# Reading an antibody interface with UPF0237 protein RUM_06200

Target, UPF0237 protein RUM_06200: MRAVVTVIGKDNVGILHQVSGICAEYRANVIEVTQSVLQDLFAMIMLVDISAMTTDFAVLSDRMNQLGEELGLSIHTMHEDIFNSMHRI

Starting antibody Fv: VH: EVQLQQSGPELVKPGASVKMSCKASGYSFIVSNMHWVKQKPGQGLEWIGFISLFFDSIKYNEKFKGKATLTSDKSSSTAYMELSSLTSKDSAVYYCARTDIERPRMDYWGQGTTLTVSS VL: DVLMTQTPLSLPVSLGDQASISCRSSQSLLISGEVNILEWYLQKPGQSPKLLIYKASNRASGVPDRFSGSGSGTDFTLKISRVEAEDLGVYYCFQHYSSPLTFGGGTKLEIK

Here is the predicted structure of the unmutated complex.
């Protein structure tokens, strides 16, 4: 089972480190990172294997949203299949 | 205030091509997909395809391969659809609709572009 | 292709009535046993479609709570608890579980 973490907002130092740090805390394995920067806009899509995660999906999702609020970024977590249904079909 | 402003109505002859536009504002265009949807007069909705601005990729409904060509211009936040070899069957209203990478649902739609193909 | 079948095709109601619209898909839209990749749209006369419901039961921003979506797998229902004049138009269900993305044929909600 895999999840997608999306990060959008003004570019800051250490965004990737902090997002991946939450993944490591829950033993969620980062599989792929795609990011793009246009002027001041930062966008990152992180594919994460959550099959061996130490908590449930809702806990990961809430923690990522909380990080977004702390950093002034929009951070969302969804199941890979939901993401793919409109982006990679 | 997300807005999708589509180009004006088109009246064209059979055999011609037409290129219509969908200008986006009020959100980050490059982290979105732009979908195109056809509606013939008095009929339902038919999905044509989308262009992903983040992944630089395009997906077509097989029925529209060879008919529709999707492109974009990121610097102007504008998506385009070109319809080729037009016939009366192509007469319809065409909508653009966006999704973004956070919300995979078509939450904002353009006003539609009416295409009339007549001899 | 996933076929989306809506019933009824036309639904005449009086203001204040409850309305119920059915959508049936030719295959399950359920992902991971939890999430249905099913949306409901309303197209009012002369307007573009507008998102009402996503994931079968979640109301989009600004959508009144008199709208509710339910169902799972292949059978889905949109209910309007108290129909108002602004609710009139054509309702479409929509799947984005598999390509091509497909809409139902529509249900026209109209006043008796």
């Amino acid at each position: 089972m895999r999840a997608v973490v999306t990060v959008i907002g003004k570019d800051n130092v250490g965004i990737l480190h902090q997002v991946s740090g939450i993944c490591a805390e829950y033993r969620a394995n980062v599989i792929e990172v795609t990011q793009s920067v246009l002027q001041d806009l930062f966008a990152m899509i992180m594919l994460v294997d959550i099959s061996a995660m130490t908590t449930d999906f809702a806990v990961l999702s809430d923690r990522m949203n909380q990080l977004g609020e702390e950093l002034g970024l929009s951070i969302h977590t969804m199941h890979e299949d939901i993401f793919n249904s409109m982006h990679r079909i | 205030e997300v807005q999708l402003q589509q180009s004006g109505p088109e009246l064209v002859k059979p055999g011609a091509s037409v290129k219509m536009s969908c200008k986006a504002s009020g959100y980050s265009f490059i982290v979105s997909n732009m979908h195109w949807v056809k509606q013939k007069p008095g009929q339902g909705l038919e999905w044509i395809g989308f262009i992903s601005l983040f992944f630089d990729s395009i997906k077509y409904n097989e029925k529209f391969k060879g008919k529709a060509t999707l492109t974009s211009d990121k610097s102007s936040s504008t998506a385009y659809m070109e319809l080729s070899s037009l016939t009366s069957k192509d007469s319809a209203v065409y909508y653009c609709a966006r999704t973004d990478i956070e919300r995979p649902r078509m939450d904002y739609w353009g006003q539609g572009t009416t295409l009339t193909v007549s001899s | 292709d996933v076929l989306m079948t809506q019933t009824p095709l036309s639904l005449p109601v009086s203001l204040g009535d409850q309305a119920s619209i059915s959508c049936r898909s030719s295959q399950s839209l359920l992902i991971s046993g939890e999430v249905n990749i099913l949306e409901w749209y309303l197209q009012k006369p002369g307007q573009s479609p507008k998102l009402l419901i996503y994931k079968a039961s979640n109301r989009a921003s600004g959508v009144p709570d008199r709208f509710s979506g339910s169902g799972s797998g292949t059978d889905f229902t949109l209910k309007i608890s108290r129909v108002e004049a602004e609710d009139l138009g054509v309702y479409y269900c929509f799947q984005h579980y598999s390509s091509p993305l497909t809409f139902g044929g529509g249900t026209k909600l109209e006043i008796k």

The target site spans a strand surface, including Thr6, Ile8, Ile45, Ser74 and His76, and a mostly helical tail from Asp81 to Ile89. Binder residues carry HC (heavy chain) or LC (light chain); unprefixed residues are the target's. Numbering runs sequentially along each chain.

Every structure and binding effect here comes from computation rather than measurement. Each design modifies the incumbent, the best so far, and its substitutions carry forward only if it takes over.

## LC Ile37 to Val

LC Ile37 grazes Ile82 and Ser85. Does trimming it to valine matter?

Prediction: The design ties the incumbent in silico. Valine brushes only Ile82, so the lost methyl probably contributes little.

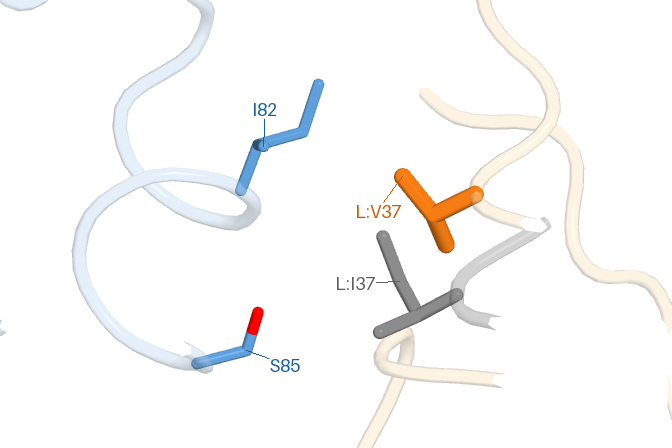
LC Ile37 to Val, old side chain gray and new orange, with target Ile82 and Ser85 in blue. In every panel, a dashed line is a polar contact in that particular model; the text counts only contacts that most of the models share.

## LC Lys55 to Glu

LC Lys55 just reaches Ile82. What does reversing its charge do?

Prediction: Modelled binding holds steady. Glutamate is equally peripheral, suggesting that charge matters little here.

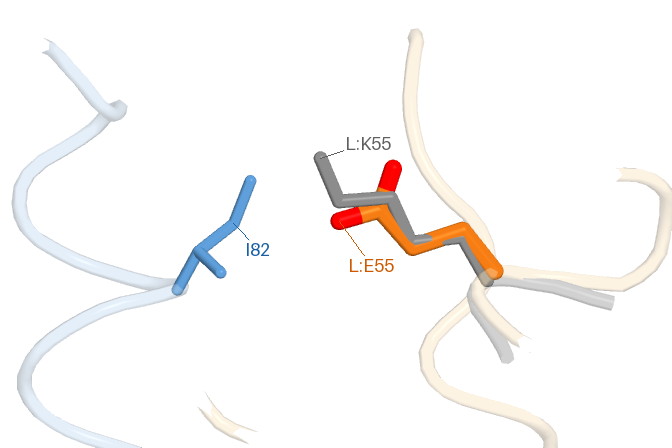
LC Lys55 to Glu beside target Ile82.

## HC Glu102 to Gln

HC Glu102 lies against Ile8 and His76 and hydrogen-bonds to Ser74 and His76. How does its neutral counterpart fare?

Prediction: It outperforms in silico and becomes the incumbent. Glutamine contacts the same residues plus Thr6, bonding to both side chain and backbone of Thr6 and Ser74, while its own backbone bonds to His76. Its amide can donate hydrogen bonds, unlike a carboxylate, which likely explains the gain.

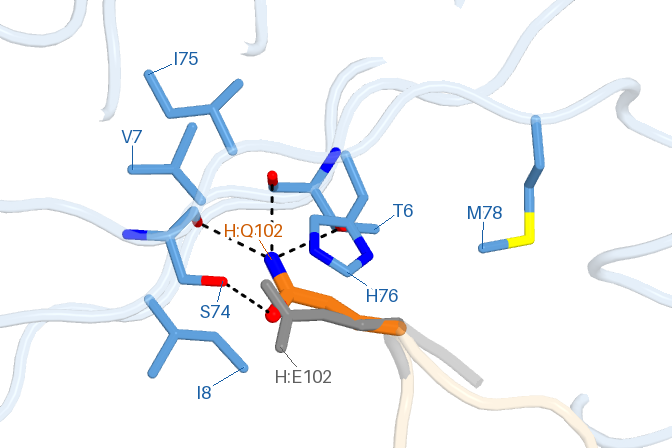
HC Glu102 to Gln among target Thr6, Ile8, Ser74 and His76.

## HC Arg105 to Phe

HC Arg105 skims Met86. What happens with an aromatic ring here?

Prediction: Computed binding is about the same. Phenylalanine also only skims Met86, apparently too distant to bury much surface.

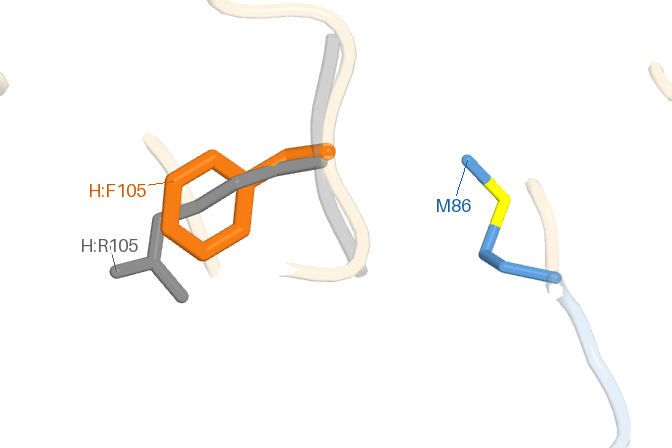
HC Arg105 to Phe near target Met86.

## HC Val31 to Leu and LC Val35 to Glu

HC Val31 rests on Ile8, and LC Val35 on Ile82. What follows from enlarging the first and charging the second?

Prediction: The pair matches the incumbent in silico. Leucine retains Ile8, while glutamate trades Ile82 for contact and a hydrogen bond with His79, possibly an even exchange.

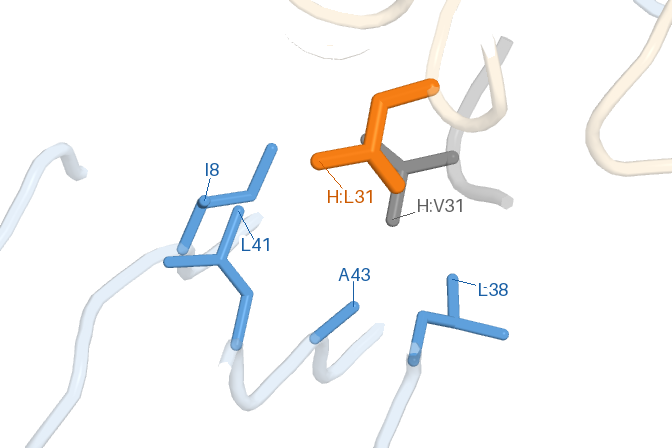
HC Val31 to Leu with target Ile8, Leu38, Leu41 and Ala43.

## HC Val31 to Asn and HC Phe55 to Met

HC Val31 meets Ile8, while HC Phe55 contacts Ile45, Phe83, His87 and Arg88. How do an amide and a flexible thioether compare?

Prediction: Together they are predicted to impair binding severely. No reliable pose emerges, leaving the new contacts unknown. Poorer hydrophobic packing is plausible, but neither substitution can be singled out.

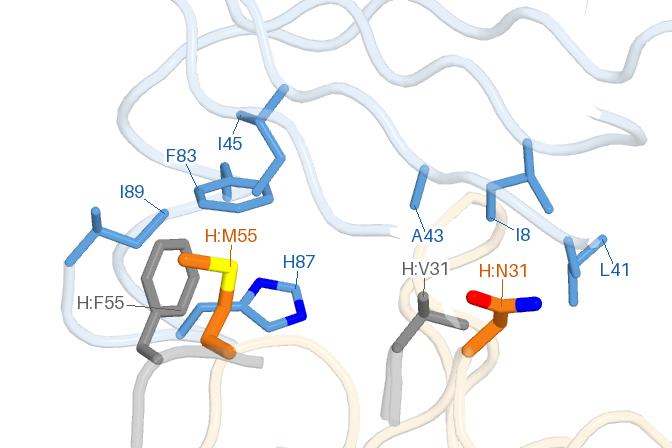
HC Val31 to Asn and HC Phe55 to Met with target Ile8, Ile45, Phe83 and His87.

## HC Asp100 to Ser

HC Asp100 hydrogen-bonds to His87 through its own backbone. What changes with serine?

Prediction: Expected binding hardly moves. Serine keeps only faint contact with His87, so the carboxylate seems dispensable.

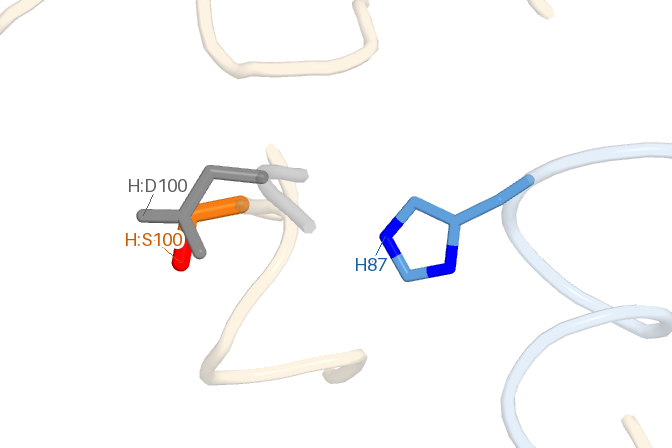
HC Asp100 to Ser beside target His87.

## LC His96 to Phe

LC His96 hydrogen-bonds to Ser85 and leans on Met86. How does a nonpolar ring perform?

Prediction: It draws level in silico. Phenylalanine contacts Ile82 and Met86, and its backbone bonds to Ser85, so either ring appears to fit.

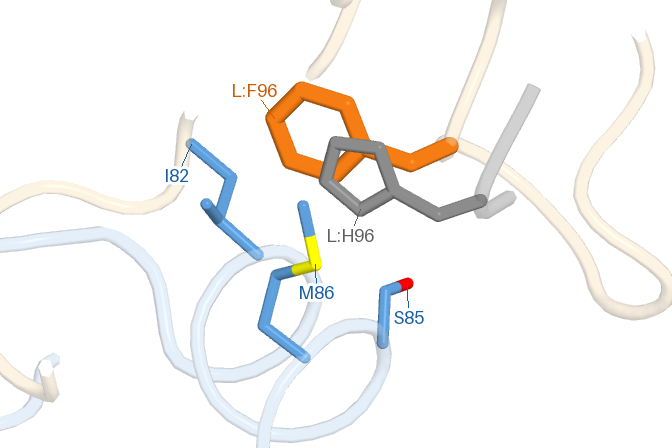
LC His96 to Phe with target Ile82, Ser85 and Met86.

## HC Asn33 to Ser and HC Thr99 to Val

HC Asn33 hydrogen-bonds to the backbone of Met86, a residue HC Thr99 also touches. What comes of shortening the first and making the second nonpolar?

Prediction: The design outperforms by a wide margin in silico and becomes the incumbent. Serine keeps the Met86 bond and adds one to His87, valine sits against both residues, and HC His35 gains a bond to the Met86 backbone. A closer fit around the tail is the likely cause, though the two contributions cannot be separated.

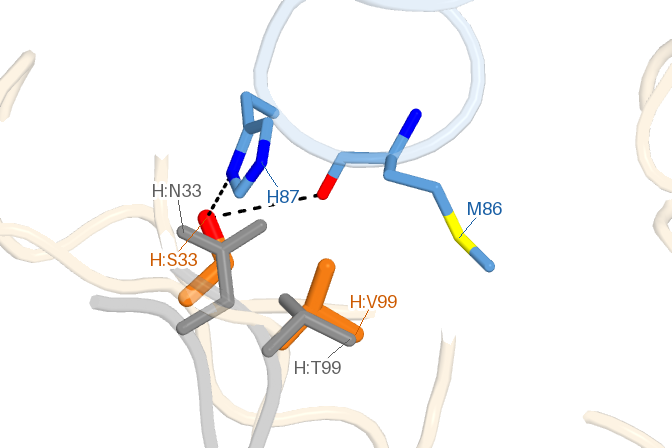
HC Asn33 to Ser and HC Thr99 to Val around target Met86 and His87.

## HC Gln102 to Asn

HC Gln102 hydrogen-bonds to Thr6, Ser74 and His76 and touches Ile8. Does the length of this amide side chain matter?

Prediction: Asparagine underperforms in silico. It still bonds to the Thr6 and Ser74 side chains but loses their backbones, the His76 bond and the Ile8 contact, presumably for lack of reach.

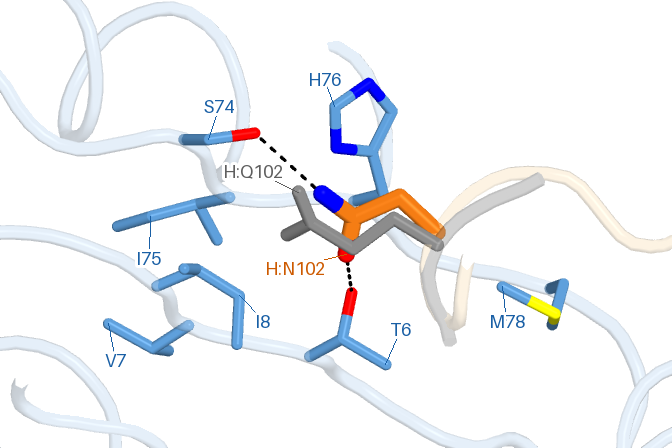
HC Gln102 to Asn among target Thr6, Ile8, Ser74 and His76.

## HC Ile101 to Arg

HC Ile101 sits among Ile8, Ile45, Phe83 and His87. What does arginine do there?

Prediction: It is predicted to impair binding greatly, and the complex cannot be modelled with confidence. A long, charged side chain probably suits this largely hydrophobic pocket poorly.

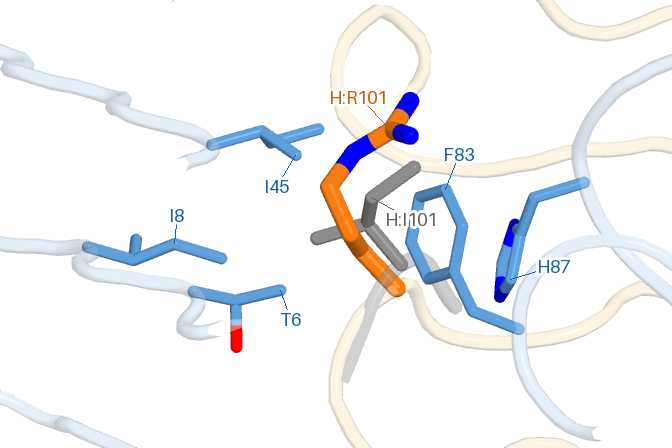
HC Ile101 to Arg with target Ile8, Ile45, Phe83 and His87.

## HC Phe55 to Leu

HC Phe55 now contacts Ile45, Phe83 and Arg88. How does an aliphatic replacement compare?

Prediction: The two are comparable in silico. Leucine keeps those partners and adds His87, suggesting that hydrophobic bulk suffices without aromaticity.

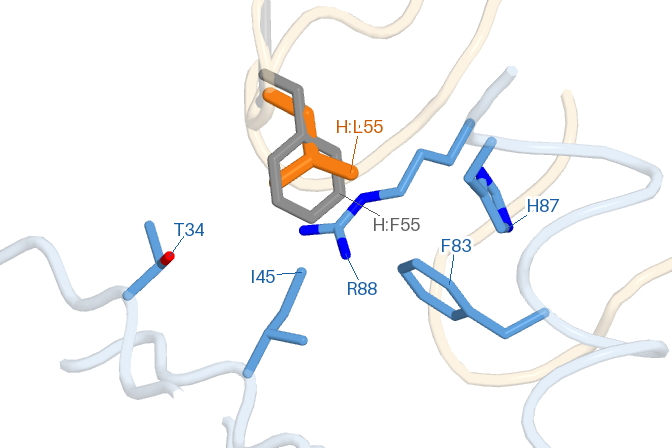
HC Phe55 to Leu with target Ile45, Phe83, His87 and Arg88.

## HC His35 to Leu

HC His35 presses against Met86 and hydrogen-bonds to its backbone. What is leucine's effect?

Prediction: Computed binding stays much the same. Leucine loses the bond and most of the contact, so the contacts do not explain the tie.

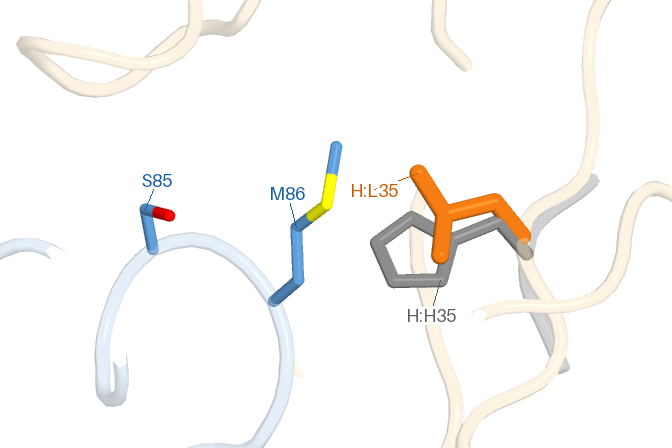
HC His35 to Leu near target Ser85 and Met86.

## LC Leu101 to Gln

LC Leu101 lightly brushes Ser85 and Met86. Does a polar side chain make a difference?

Prediction: No clear difference appears in silico. Glutamine hydrogen-bonds to the Ser85 backbone, perhaps only repaying the cost of shedding water.

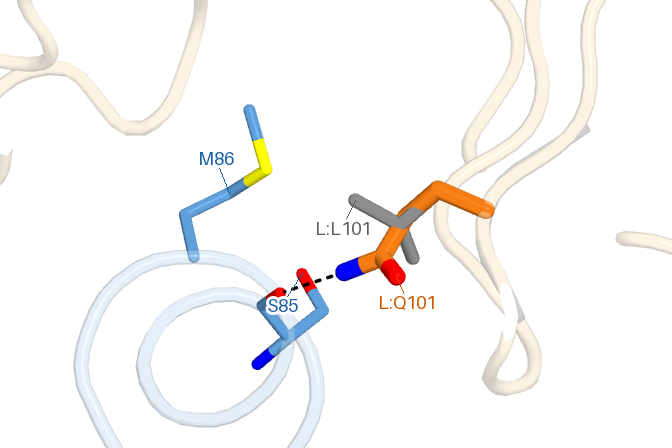
LC Leu101 to Gln beside target Ser85 and Met86.

## HC Ser33 to Ala and HC Asp100 to Tyr

HC Ser33 hydrogen-bonds to Met86 and His87, and the HC Asp100 backbone to His87. What if the first loses its hydroxyl and the second becomes aromatic?

Prediction: The combination is predicted to impair binding. Alanine forfeits both bonds, whereas tyrosine keeps the backbone bond and reaches Ile8. The missing hydroxyl may be responsible, but neither substitution is tested alone.

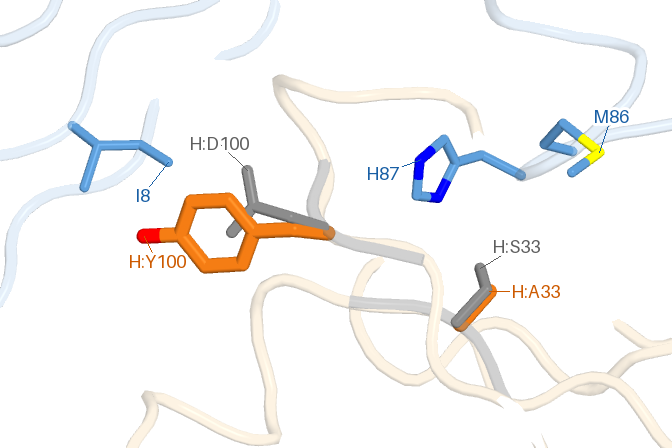
HC Ser33 to Ala and HC Asp100 to Tyr with target Ile8, Met86 and His87.

## HC Ser52 to Asn

HC Ser52 hydrogen-bonds to the His87 backbone. How does a larger polar residue fare?

Prediction: Asparagine is predicted to improve binding, making this design the incumbent. It lies against the His87 side chain and bonds to it, while HC Ser57 takes over the backbone bond. Holding both parts of His87 probably helps.

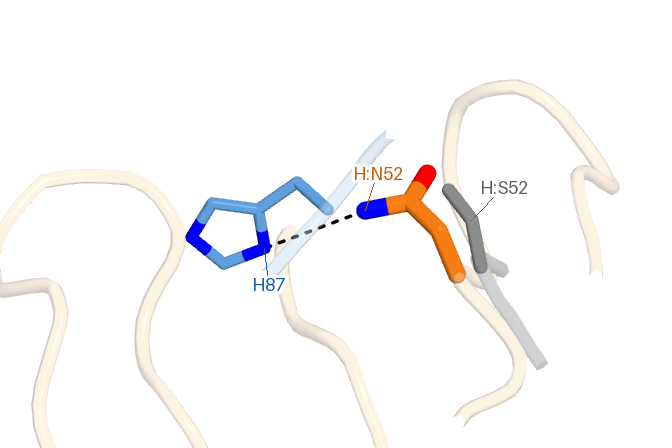
HC Ser52 to Asn beside target His87.

## LC Ile37 to Met

LC Ile37 now rests against Ile82. What does a longer, unbranched side chain bring?

Prediction: Modelled binding is essentially unchanged. Methionine meets the same residue, consistent with a tolerant edge position.

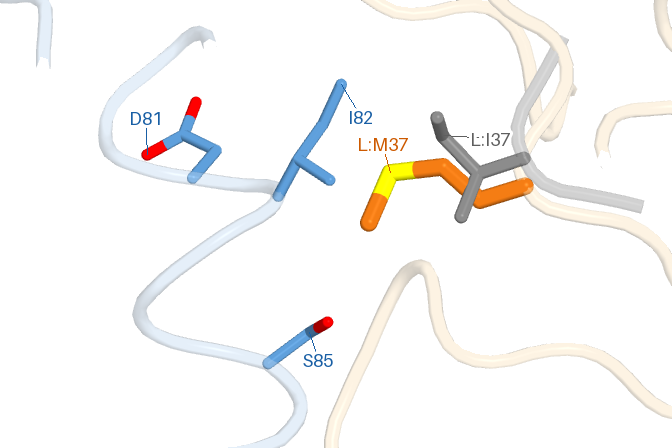
LC Ile37 to Met with target Asp81, Ile82 and Ser85.

## HC Phe54 to Gln and HC Ile101 to Val

HC Phe54 covers Thr34, Gln35, Ser36, Ala43 and Ile45, while HC Ile101 contacts Ile8, Ile45, Phe83 and His87. What results from making the first polar and the second smaller?

Prediction: This design underperforms the incumbent heavily in silico. Glutamine retains only Ile45, and valine only His87. Lost coverage of the strands likely accounts for the drop, with each substitution's share unknown.

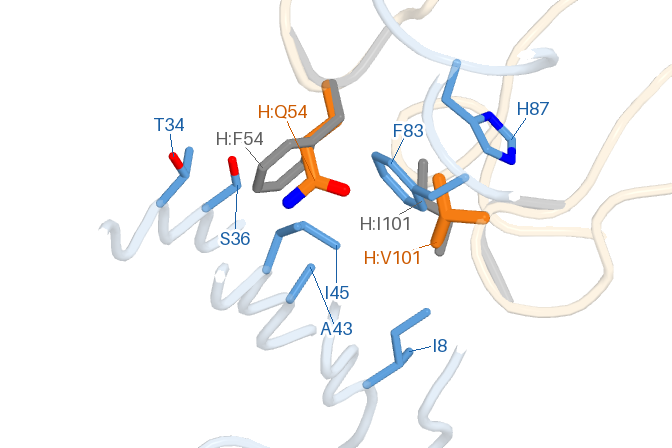
HC Phe54 to Gln and HC Ile101 to Val with target Ile8, Thr34, Ile45, Phe83 and His87.

## The final design

The best design combines HC Asn33 to Ser, HC Ser52 to Asn, HC Thr99 to Val and HC Glu102 to Gln. It far outperforms the start in silico, and its interface is confidently modelled.

Final sequences: VH: EVQLQQSGPELVKPGASVKMSCKASGYSFIVSSMHWVKQKPGQGLEWIGFINLFFDSIKYNEKFKGKATLTSDKSSSTAYMELSSLTSKDSAVYYCARVDIQRPRMDYWGQGTTLTVSS VL: DVLMTQTPLSLPVSLGDQASISCRSSQSLLISGEVNILEWYLQKPGQSPKLLIYKASNRASGVPDRFSGSGSGTDFTLKISRVEAEDLGVYYCFQHYSSPLTFGGGTKLEIK

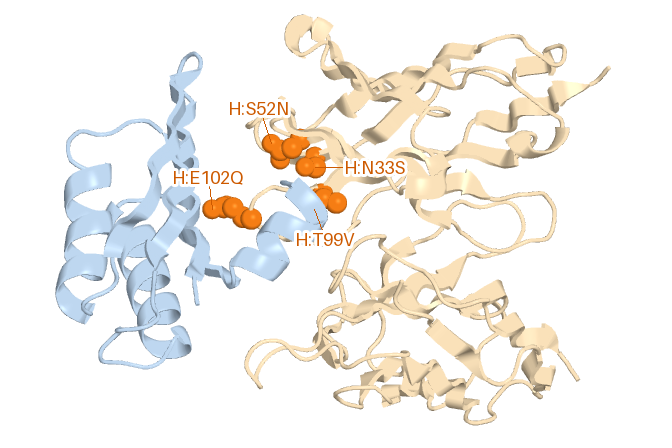
The final complex, target pale blue and binder pale orange, with substituted side chains as orange spheres.

## What this target wants

Along the strands, the predictions favor a long, neutral amide, HC Gln102, reaching Thr6, Ser74 and His76. Nearby, they favor hydrophobic bulk over Ile8, Ile45 and Phe83, supplied by HC Ile101, HC Phe54 and either phenylalanine or leucine at HC position 55.

At the tail, they favor surrounding Met86 and His87 with compact hydrogen-bonding and nonpolar side chains: HC Ser33 paired with HC Val99, plus HC Asn52. The light-chain substitutions tried make little computed difference.

The predictions argue against glutamate or asparagine at HC position 102 and arginine at HC position 101. On the less specific evidence of paired substitutions, they also discourage thinning the hydrophobic cover or removing the HC Ser33 hydroxyl.